Mutating a minibinder against phage baseplate assembly protein V

The target, phage baseplate assembly protein V or a domain of it, had this sequence: MREKIAELNRRIDNMIRIGVVEEAKAGKVRVRTGKILTDWRPYLVQRAGASKRSWRISVGEQVVLLSLCGDLANCYVLPAINSNENPEQDDHENRDHITYPDGAVIEYDPETSFLKVTGVKNAEVQASERVKVDCPETETTGNLTVGGNAIVKGTTELQGAATMKDTATVTGALAANGGAAIKSGASVDGGLKIDGDDYSEHQHAGVTSGSSTTGPVA

The starting design, a minibinder of 91 residues, had this sequence: SDDVIEELEKDPELAEFLKKLKENIPHVYRGFVYEVRKEEEEAEGEEESEEERRRRRLEVLVDILQEYIDAGYNNPEIRETLEEAREILGQ

The two are predicted to dock like this:
């Protein structure tokens, strides 16, 4: 009777323990709990089937040990509990916040409706069919390269130089207030004014009327 | 440092015992070294014979092995090591 009760008490005492990760590798950890260092034991992940989620436990994390039948040798490791070494980093009630070891942050704050991705060196979005940005304002602070076509339905302001290496079609009026250099010819239909005068109506002074025409322009 | 382990290894019986521990259940061995060093930091300056110090360090090992057994580690190596250590201590 007493020996069976003592054994049950030992099993109960060891069914759930808290420990700290001392060694880690993909899918397994060794945990220090009391005077025990466990063998390599699996840790729980959020998904481990058709959908999978991979996010390793790091050394120094405080964890829960779930011991099957109170046998710590057969434990499974549940991450994680805040600790003095790794305290709660956020005091906002509804914020979803992730800090990475390099200082990168992914966060959503419903109090301000603000989605944030900061501290990254690179960001990439790859979609096989379409990416849509649906907002009144979009800003790119650096260079922009468009590998395909660009359609701008509103106005375009280019404050620097523009180079068009192929054909340009201007359906509306063109104003070239700083002058124009045209090489390889021009064709003008509908009239041309030079200094306010119609070219088709220009006259040559100092000639007399006759049955002949002036020669071609040379 | 290794000076704690070197002192224990001067006793031929303990040296063989520690070698078996290190080979058969190395994670228990690492825990033992850790706990002995921790106790040496707490006990610095005490007057103690070499034999008294060796027995105290074996008692640390007994405590560790008993905690493993209480937690459900029933490996023959752990149980045999505990029995051997207790025999040396006369327990």

The site on the target comprised helical Arg10 and Asn14, strand residues Arg17, Glu23, Arg30 and Arg32, and two loop segments, Thr33 to Asp39 and Gly70 to Ala73. Every mutation was made in the binder, and the starting design served as the first lead. All structures and outcomes were computed, and none was measured experimentally.

Trial 1. Tyr73, a loop residue resting against the target's Ile36, Leu72 and Ala73, was mutated to Phe. The variant ranked worse than the current lead and had no reliable placement on the target. Phe lacks only the hydroxyl, which suggested a role for that group, although the contacts did not reveal one.

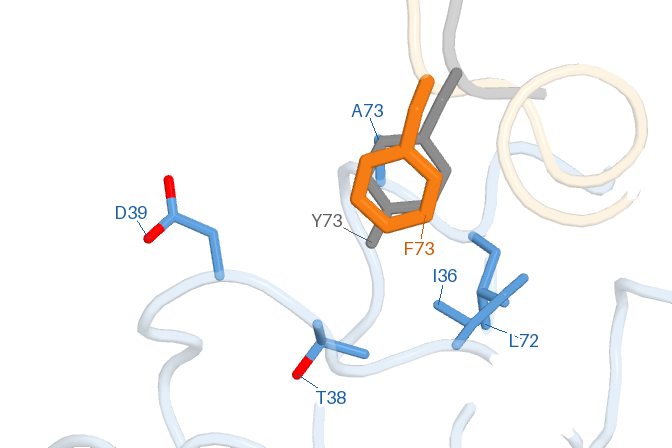
Tyr73 to Phe near target Ile36, Leu72 and Ala73, with the old side chain in gray, the new one in orange and target residues in blue. Here and below, any dashes link polar atoms that lie close in one sampled model; the text follows the consensus of the predictions, so the two can differ.

Trial 2. Tyr68 in helix 4 was changed to Arg. The tyrosine had lain against target Ile36 and hydrogen-bonded to the backbone of target Leu37. The mutation was predicted to be damaging, and the binding mode became uncertain. A flexible, charged chain was probably a poor substitute for a ring covering a hydrophobic side chain.

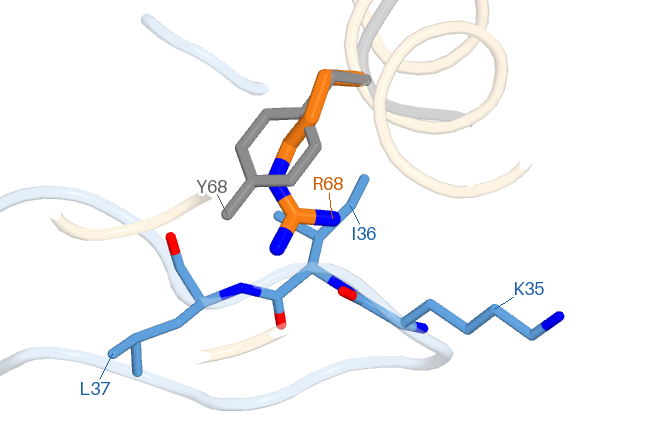
Tyr68 to Arg, overlaid on the lead's pose, beside target Lys35, Ile36 and Leu37.

Trial 3. Glu67 in helix 4 formed a salt bridge with target Arg17, hydrogen-bonded to the backbone of target Lys35, and packed against that lysine and neighboring Ile36. It was mutated to Arg. The design ranked worse, with no dependable model of the complex. Charge reversal presumably turned attraction to Arg17 into repulsion.

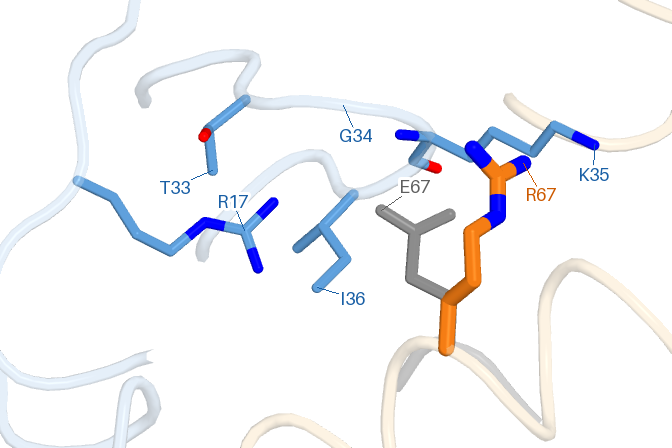
Glu67 to Arg, overlaid on the lead's pose, near target Arg17, Lys35 and Ile36.

Trial 4. Two mutations were combined in helix 4, Ile69 to Val and Ala71 to Asn. Ile69 had no consistent target contact, whereas Ala71 touched target Leu72 and shared a backbone-to-backbone hydrogen bond with it. The pair was predicted to be damaging and left the pose unresolved. Asn may have crowded the close backbone approach, but this trial could not separate the mutations.

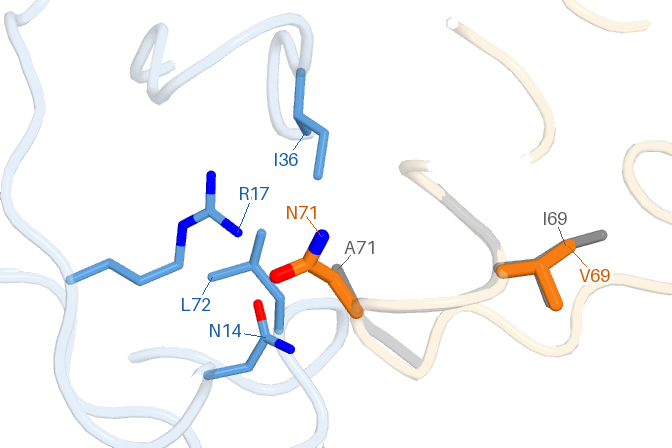
Ile69 to Val and Ala71 to Asn, overlaid on the lead's pose, with target Asn14, Arg17, Ile36 and Leu72.

Trial 5. Glu13 in helix 2, which made no lasting contact with the target, was shortened to Asp. This variant ranked better and became the current lead. Asp13 also stayed clear of the target, although binder His27 now packed against target Thr38. Any effect was probably indirect, and the contacts left its cause unexplained.

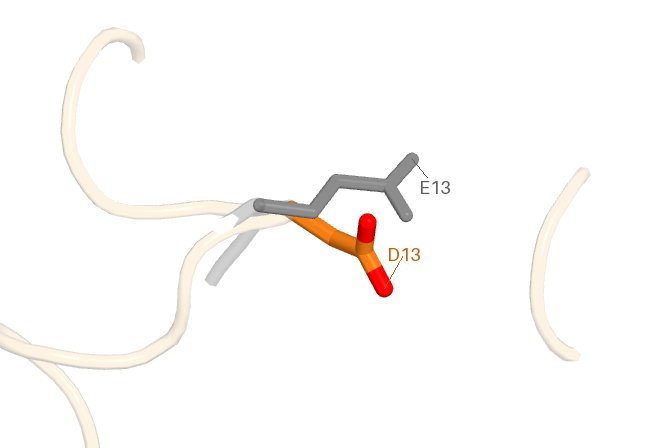
Glu13 to Asp, with no target residue near enough to be drawn.

Trial 6. Glu67, the partner of target Arg17, Lys35 and Ile36, was changed to Asp. The design ranked far worse than the current lead and could not be placed with confidence. Charge alone was apparently insufficient: one methylene shorter, Asp may have been unable to reach both Arg17 and the Lys35 backbone.

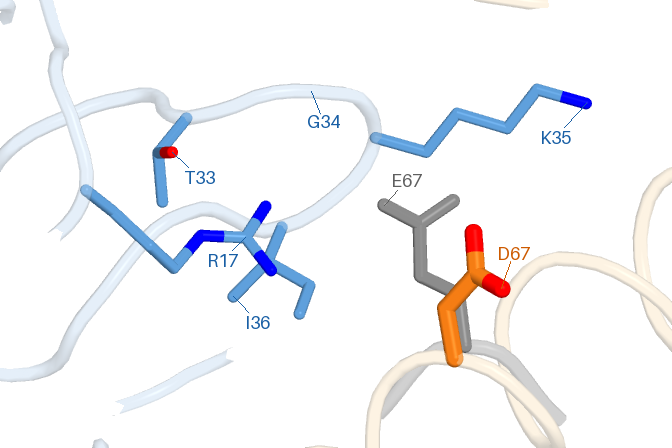
Glu67 to Asp beside target Arg17, Lys35 and Ile36.

Trial 7. The binder's Glu35, in helix 3, lay against the target's Lys35 and was mutated to Asp. The change was predicted to be severely damaging, and no reliable pose emerged. The shorter side chain may have offered the lysine less surface, and Asp is also less favorable in helices.

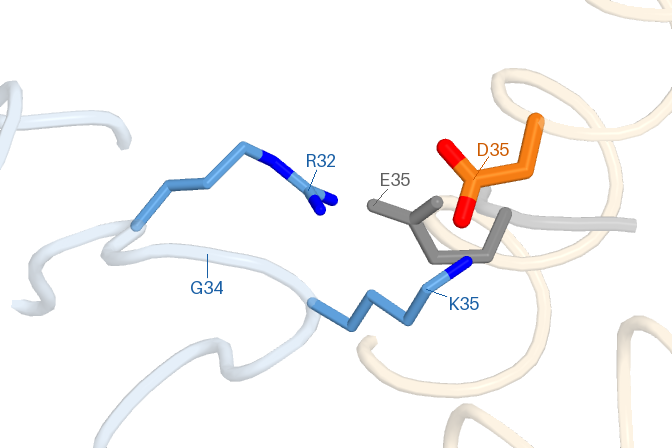
Binder Glu35 to Asp near target Arg32, Gly34 and Lys35.

Trial 8. Binder Arg30 in helix 3 was changed to Lys, and Asp63 in helix 4 to Glu. The arginine had formed a salt bridge with target Glu23 while lying near the target's own Arg30; the aspartate had packed and paired charges with target Lys35. The double mutant ranked far better and became the current lead. Both new residues kept those interactions. Binder His27 gained hydrogen bonds to the backbone of target Leu37 and Asp39, and binder Tyr73 packed against target Leu72, as it had at the start. The altered side chains may have let the helices settle more closely, but neither mutation could be credited alone.

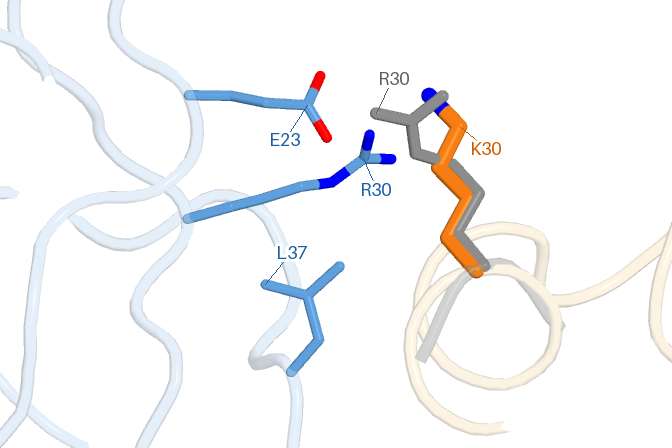
Binder Arg30 to Lys with target Glu23, Arg30 and Leu37.

Trial 9. Binder Glu35, still resting on target Lys35, was mutated to Arg. The variant ranked far worse, and its position on the target was uncertain. A positive charge was probably unwelcome beside the target's Lys35 and Arg32. Together with the Asp result, this suggested that both length and charge mattered.

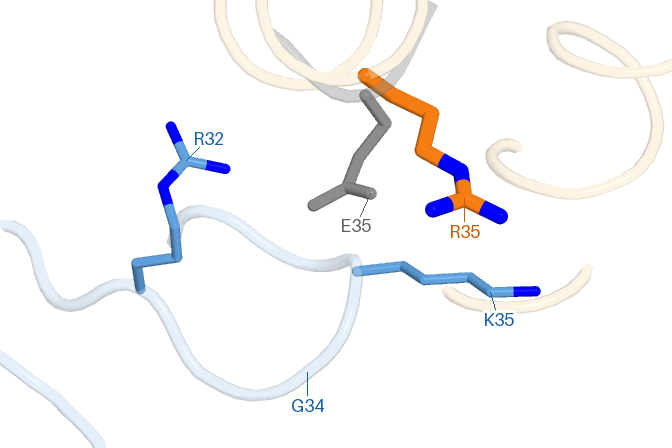
Binder Glu35 to Arg near target Arg32, Gly34 and Lys35.

Trial 10. Glu67, which linked target Arg17 to the Lys35 backbone, was replaced by Gln, its neutral counterpart. The mutation was predicted to be strongly damaging. Gln67 retained the backbone hydrogen bond and the packing against target Lys35 and Ile36, but lost the salt bridge. New contacts from binder Lys30 to target Leu37 and from binder Glu35 to target Arg32 did not compensate. Position 67 therefore seemed to need glutamate's charge as well as its length.

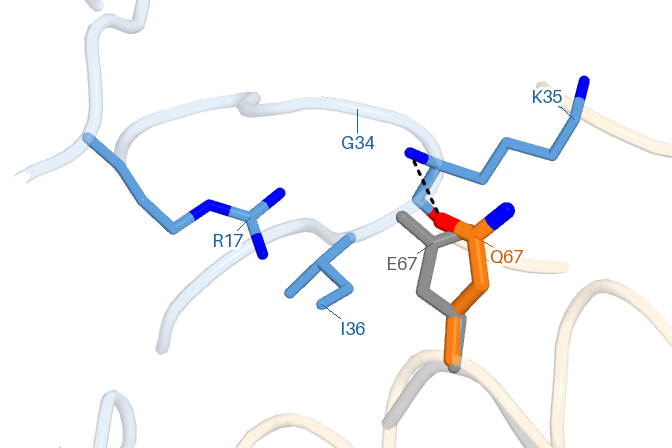
Glu67 to Gln beside target Arg17, Lys35 and Ile36.

Trial 11. Tyr68 to Phe was combined with Ala71 to Leu. Tyr68 had contacted target Ile36 and the Leu37 backbone, and Ala71 had sat against target Leu72. This design ranked far worse and yielded no trustworthy pose. Phe has no hydroxyl for hydrogen bonding, and Leu adds bulk where the backbones met; either could have been responsible.

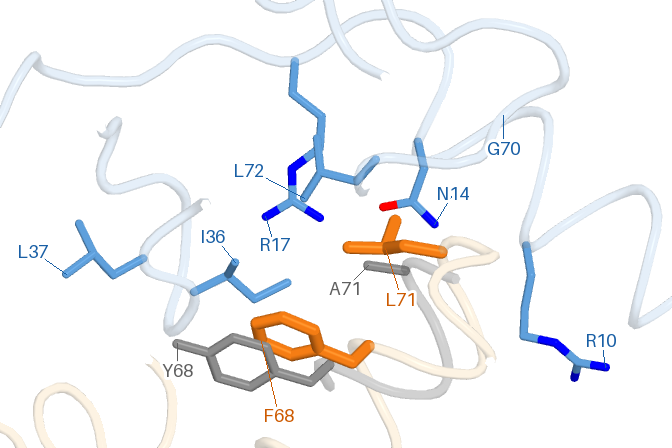
Tyr68 to Phe and Ala71 to Leu, overlaid on the lead's pose, with target Asn14, Ile36, Leu37 and Leu72.

Trial 12. Tyr68, bridging target Ile36 and the Leu37 backbone, was mutated to Val. The prediction was of severe damage, with no well-defined complex. Val is hydrophobic but short, branched and without a polar tip, so it probably could not reproduce the tyrosine's reach or hydrogen bond.

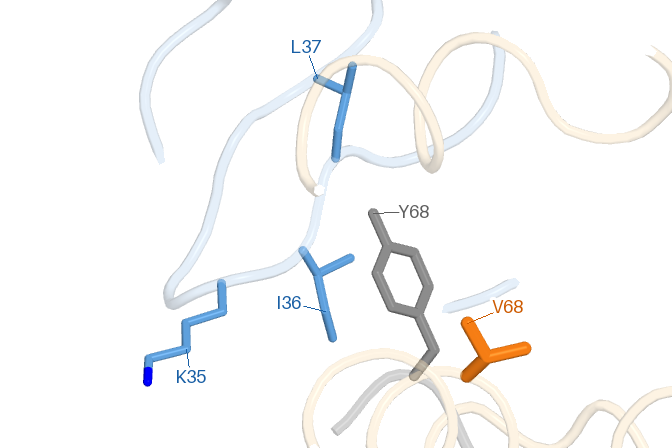
Tyr68 to Val, overlaid on the lead's pose, beside target Lys35, Ile36 and Leu37.

Trial 13. Glu67 to Asp was paired with Ala71 to Lys, altering the residues that met target Arg17 and Leu72, respectively. The variant ranked far worse and lacked a reliable pose. Asp67 had already been very damaging alone, so this trial said little about Lys71.

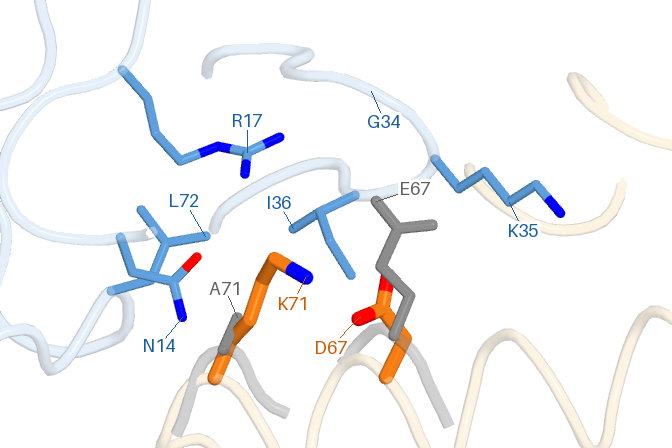
Glu67 to Asp and Ala71 to Lys with target Arg17, Lys35, Ile36 and Leu72.

Trial 14. Tyr34 in helix 3, which packed against target Arg32, was changed to Glu. The mutation was predicted to be highly damaging. Glu34 exchanged that packing for a salt bridge with Arg32, but also came near the like-charged target Glu22. Binder His27 lost its hydrogen bonds to the target backbone, while binder Lys30, Glu35 and Tyr73 gained contacts with target Leu37, Arg32 and Ile36, respectively. Repulsion and the lost interactions apparently outweighed the gains.

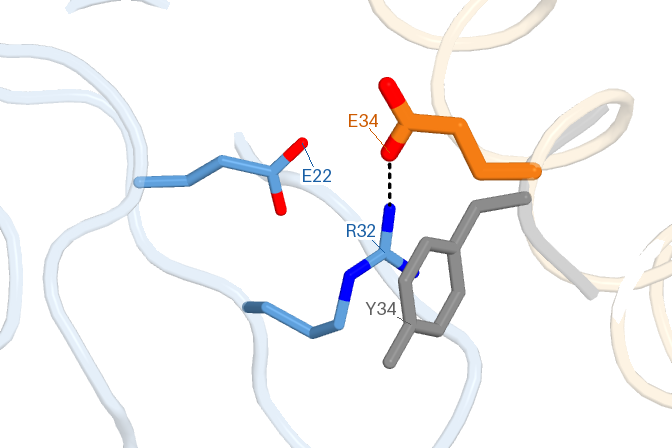
Tyr34 to Glu with target Glu22 and Arg32.

Trial 15. Ala71, backbone to backbone with target Leu72, was mutated to Asn, this time alone. The design ranked far worse than the current lead, and its binding mode was unresolved. Asn71 was thus damaging without Val69, consistent with there being little room for a larger side chain.

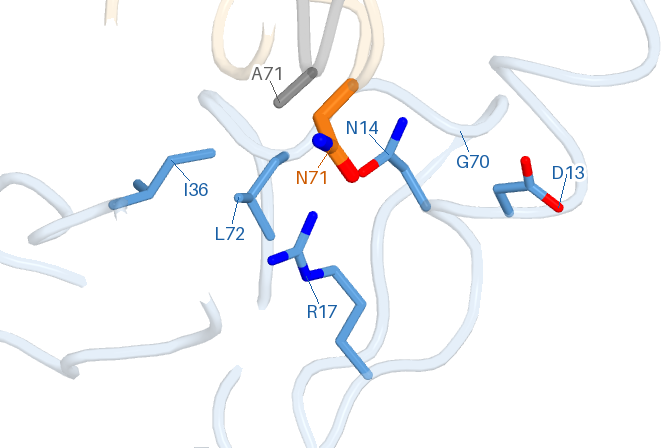
Ala71 to Asn, overlaid on the lead's pose, near target Asn14, Arg17, Ile36 and Leu72.

Trial 16. Gly31 in helix 3, which only grazed target Arg32 and Leu37, was changed to Ala. The mutation was predicted to be advantageous, and the variant became the current lead. Ala31 lightly brushed the same residues and also target Lys35. Binder His27 and Lys30 now packed against target Leu37, although His27 lost its hydrogen bond to target Asp39. Ala favors helices more than Gly does, and may have steadied this segment against the target.

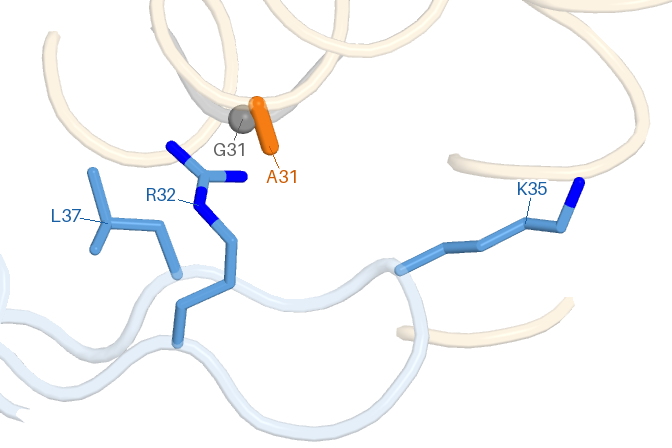
Gly31 to Ala near target Arg32, Lys35 and Leu37.

Trial 17. Glu67, still engaged with target Arg17, Lys35 and Ile36, was truncated to Ala. The variant ranked far worse, with no dependable pose. A methyl group can supply neither the salt bridge nor the side-chain hydrogen bond, which probably explained the result.

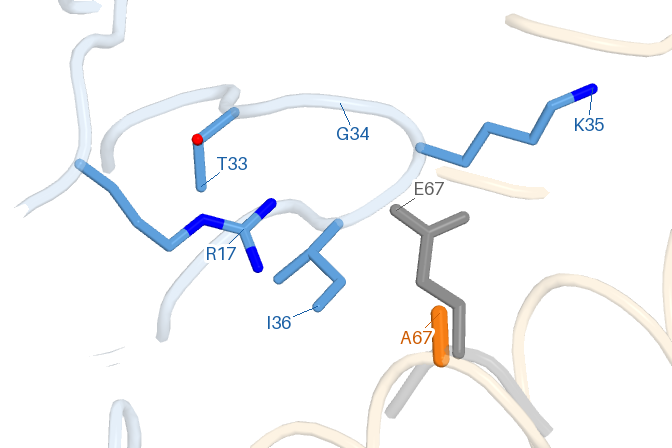
Glu67 to Ala, overlaid on the lead's pose, near target Arg17, Lys35 and Ile36.

Trial 18. Tyr34, lying against target Arg32, was mutated to Lys. The change was predicted to be tolerated, ranking about level with the current lead, which was retained. Lys34 still packed against Arg32 despite their like charges. Binder Glu35 gained a salt bridge with target Lys35, while binder Glu67 lost its packing on that lysine. Set beside the Glu34 result, this suggested that packing on Arg32 mattered more than pairing with its charge.

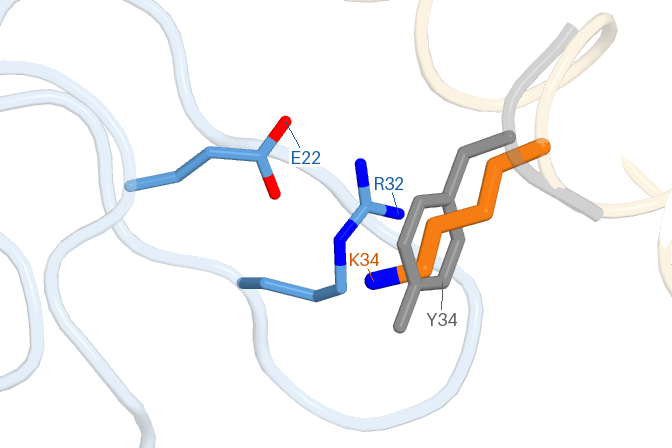
Tyr34 to Lys with target Glu22 and Arg32.

The best design overall came from trial 16 and carried Glu13 to Asp, Arg30 to Lys, Gly31 to Ala and Asp63 to Glu. It ranked far better than the start, and its interface was predicted with confidence.

Its sequence was: SDDVIEELEKDPDLAEFLKKLKENIPHVYKAFVYEVRKEEEEAEGEEESEEERRRRRLEVLVEILQEYIDAGYNNPEIRETLEEAREILGQ

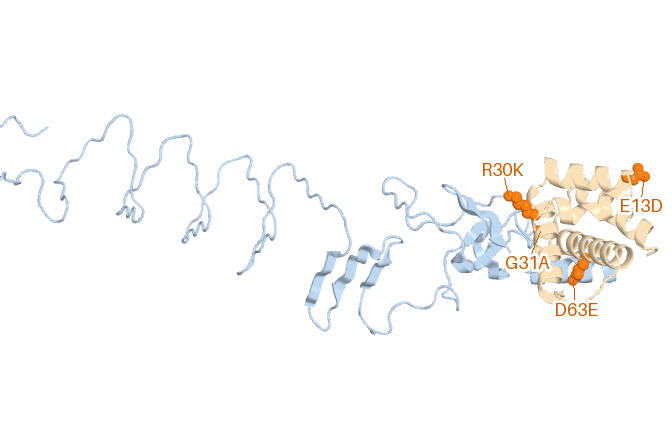
The final complex, with the target in pale blue, the binder in pale orange and side chains differing from the start as orange spheres.

Overall, the predictions favored a binder that held the target's Lys35 to Leu37 stretch with helices 3 and 4. In helix 4, they favored Glu67 for its charge and reach toward target Arg17, Tyr68 for covering target Ile36 and bonding to the Leu37 backbone, and a small Ala71 against target Leu72. Tyr was preferred to Phe at nearby position 73. Binder Glu35, Glu63 and Ile64 surrounded target Lys35, while binder Asp70 bonded to target Asn14 through the backbone.

In helix 3, the favored arrangement had His27 along target Leu37 to Asp39, Lys30 paired with target Glu23, Ala at 31, and Tyr or Lys at 34 against target Arg32. Lys30 and Glu63 were supported only as a pair, and the benefit of Asp13 remained unexplained. The predictions argued against shortening or reversing the charge of binder Glu35 or Glu67, neutralizing Glu67, giving up Tyr68, enlarging Ala71, or placing an acid at 34 beside target Glu22.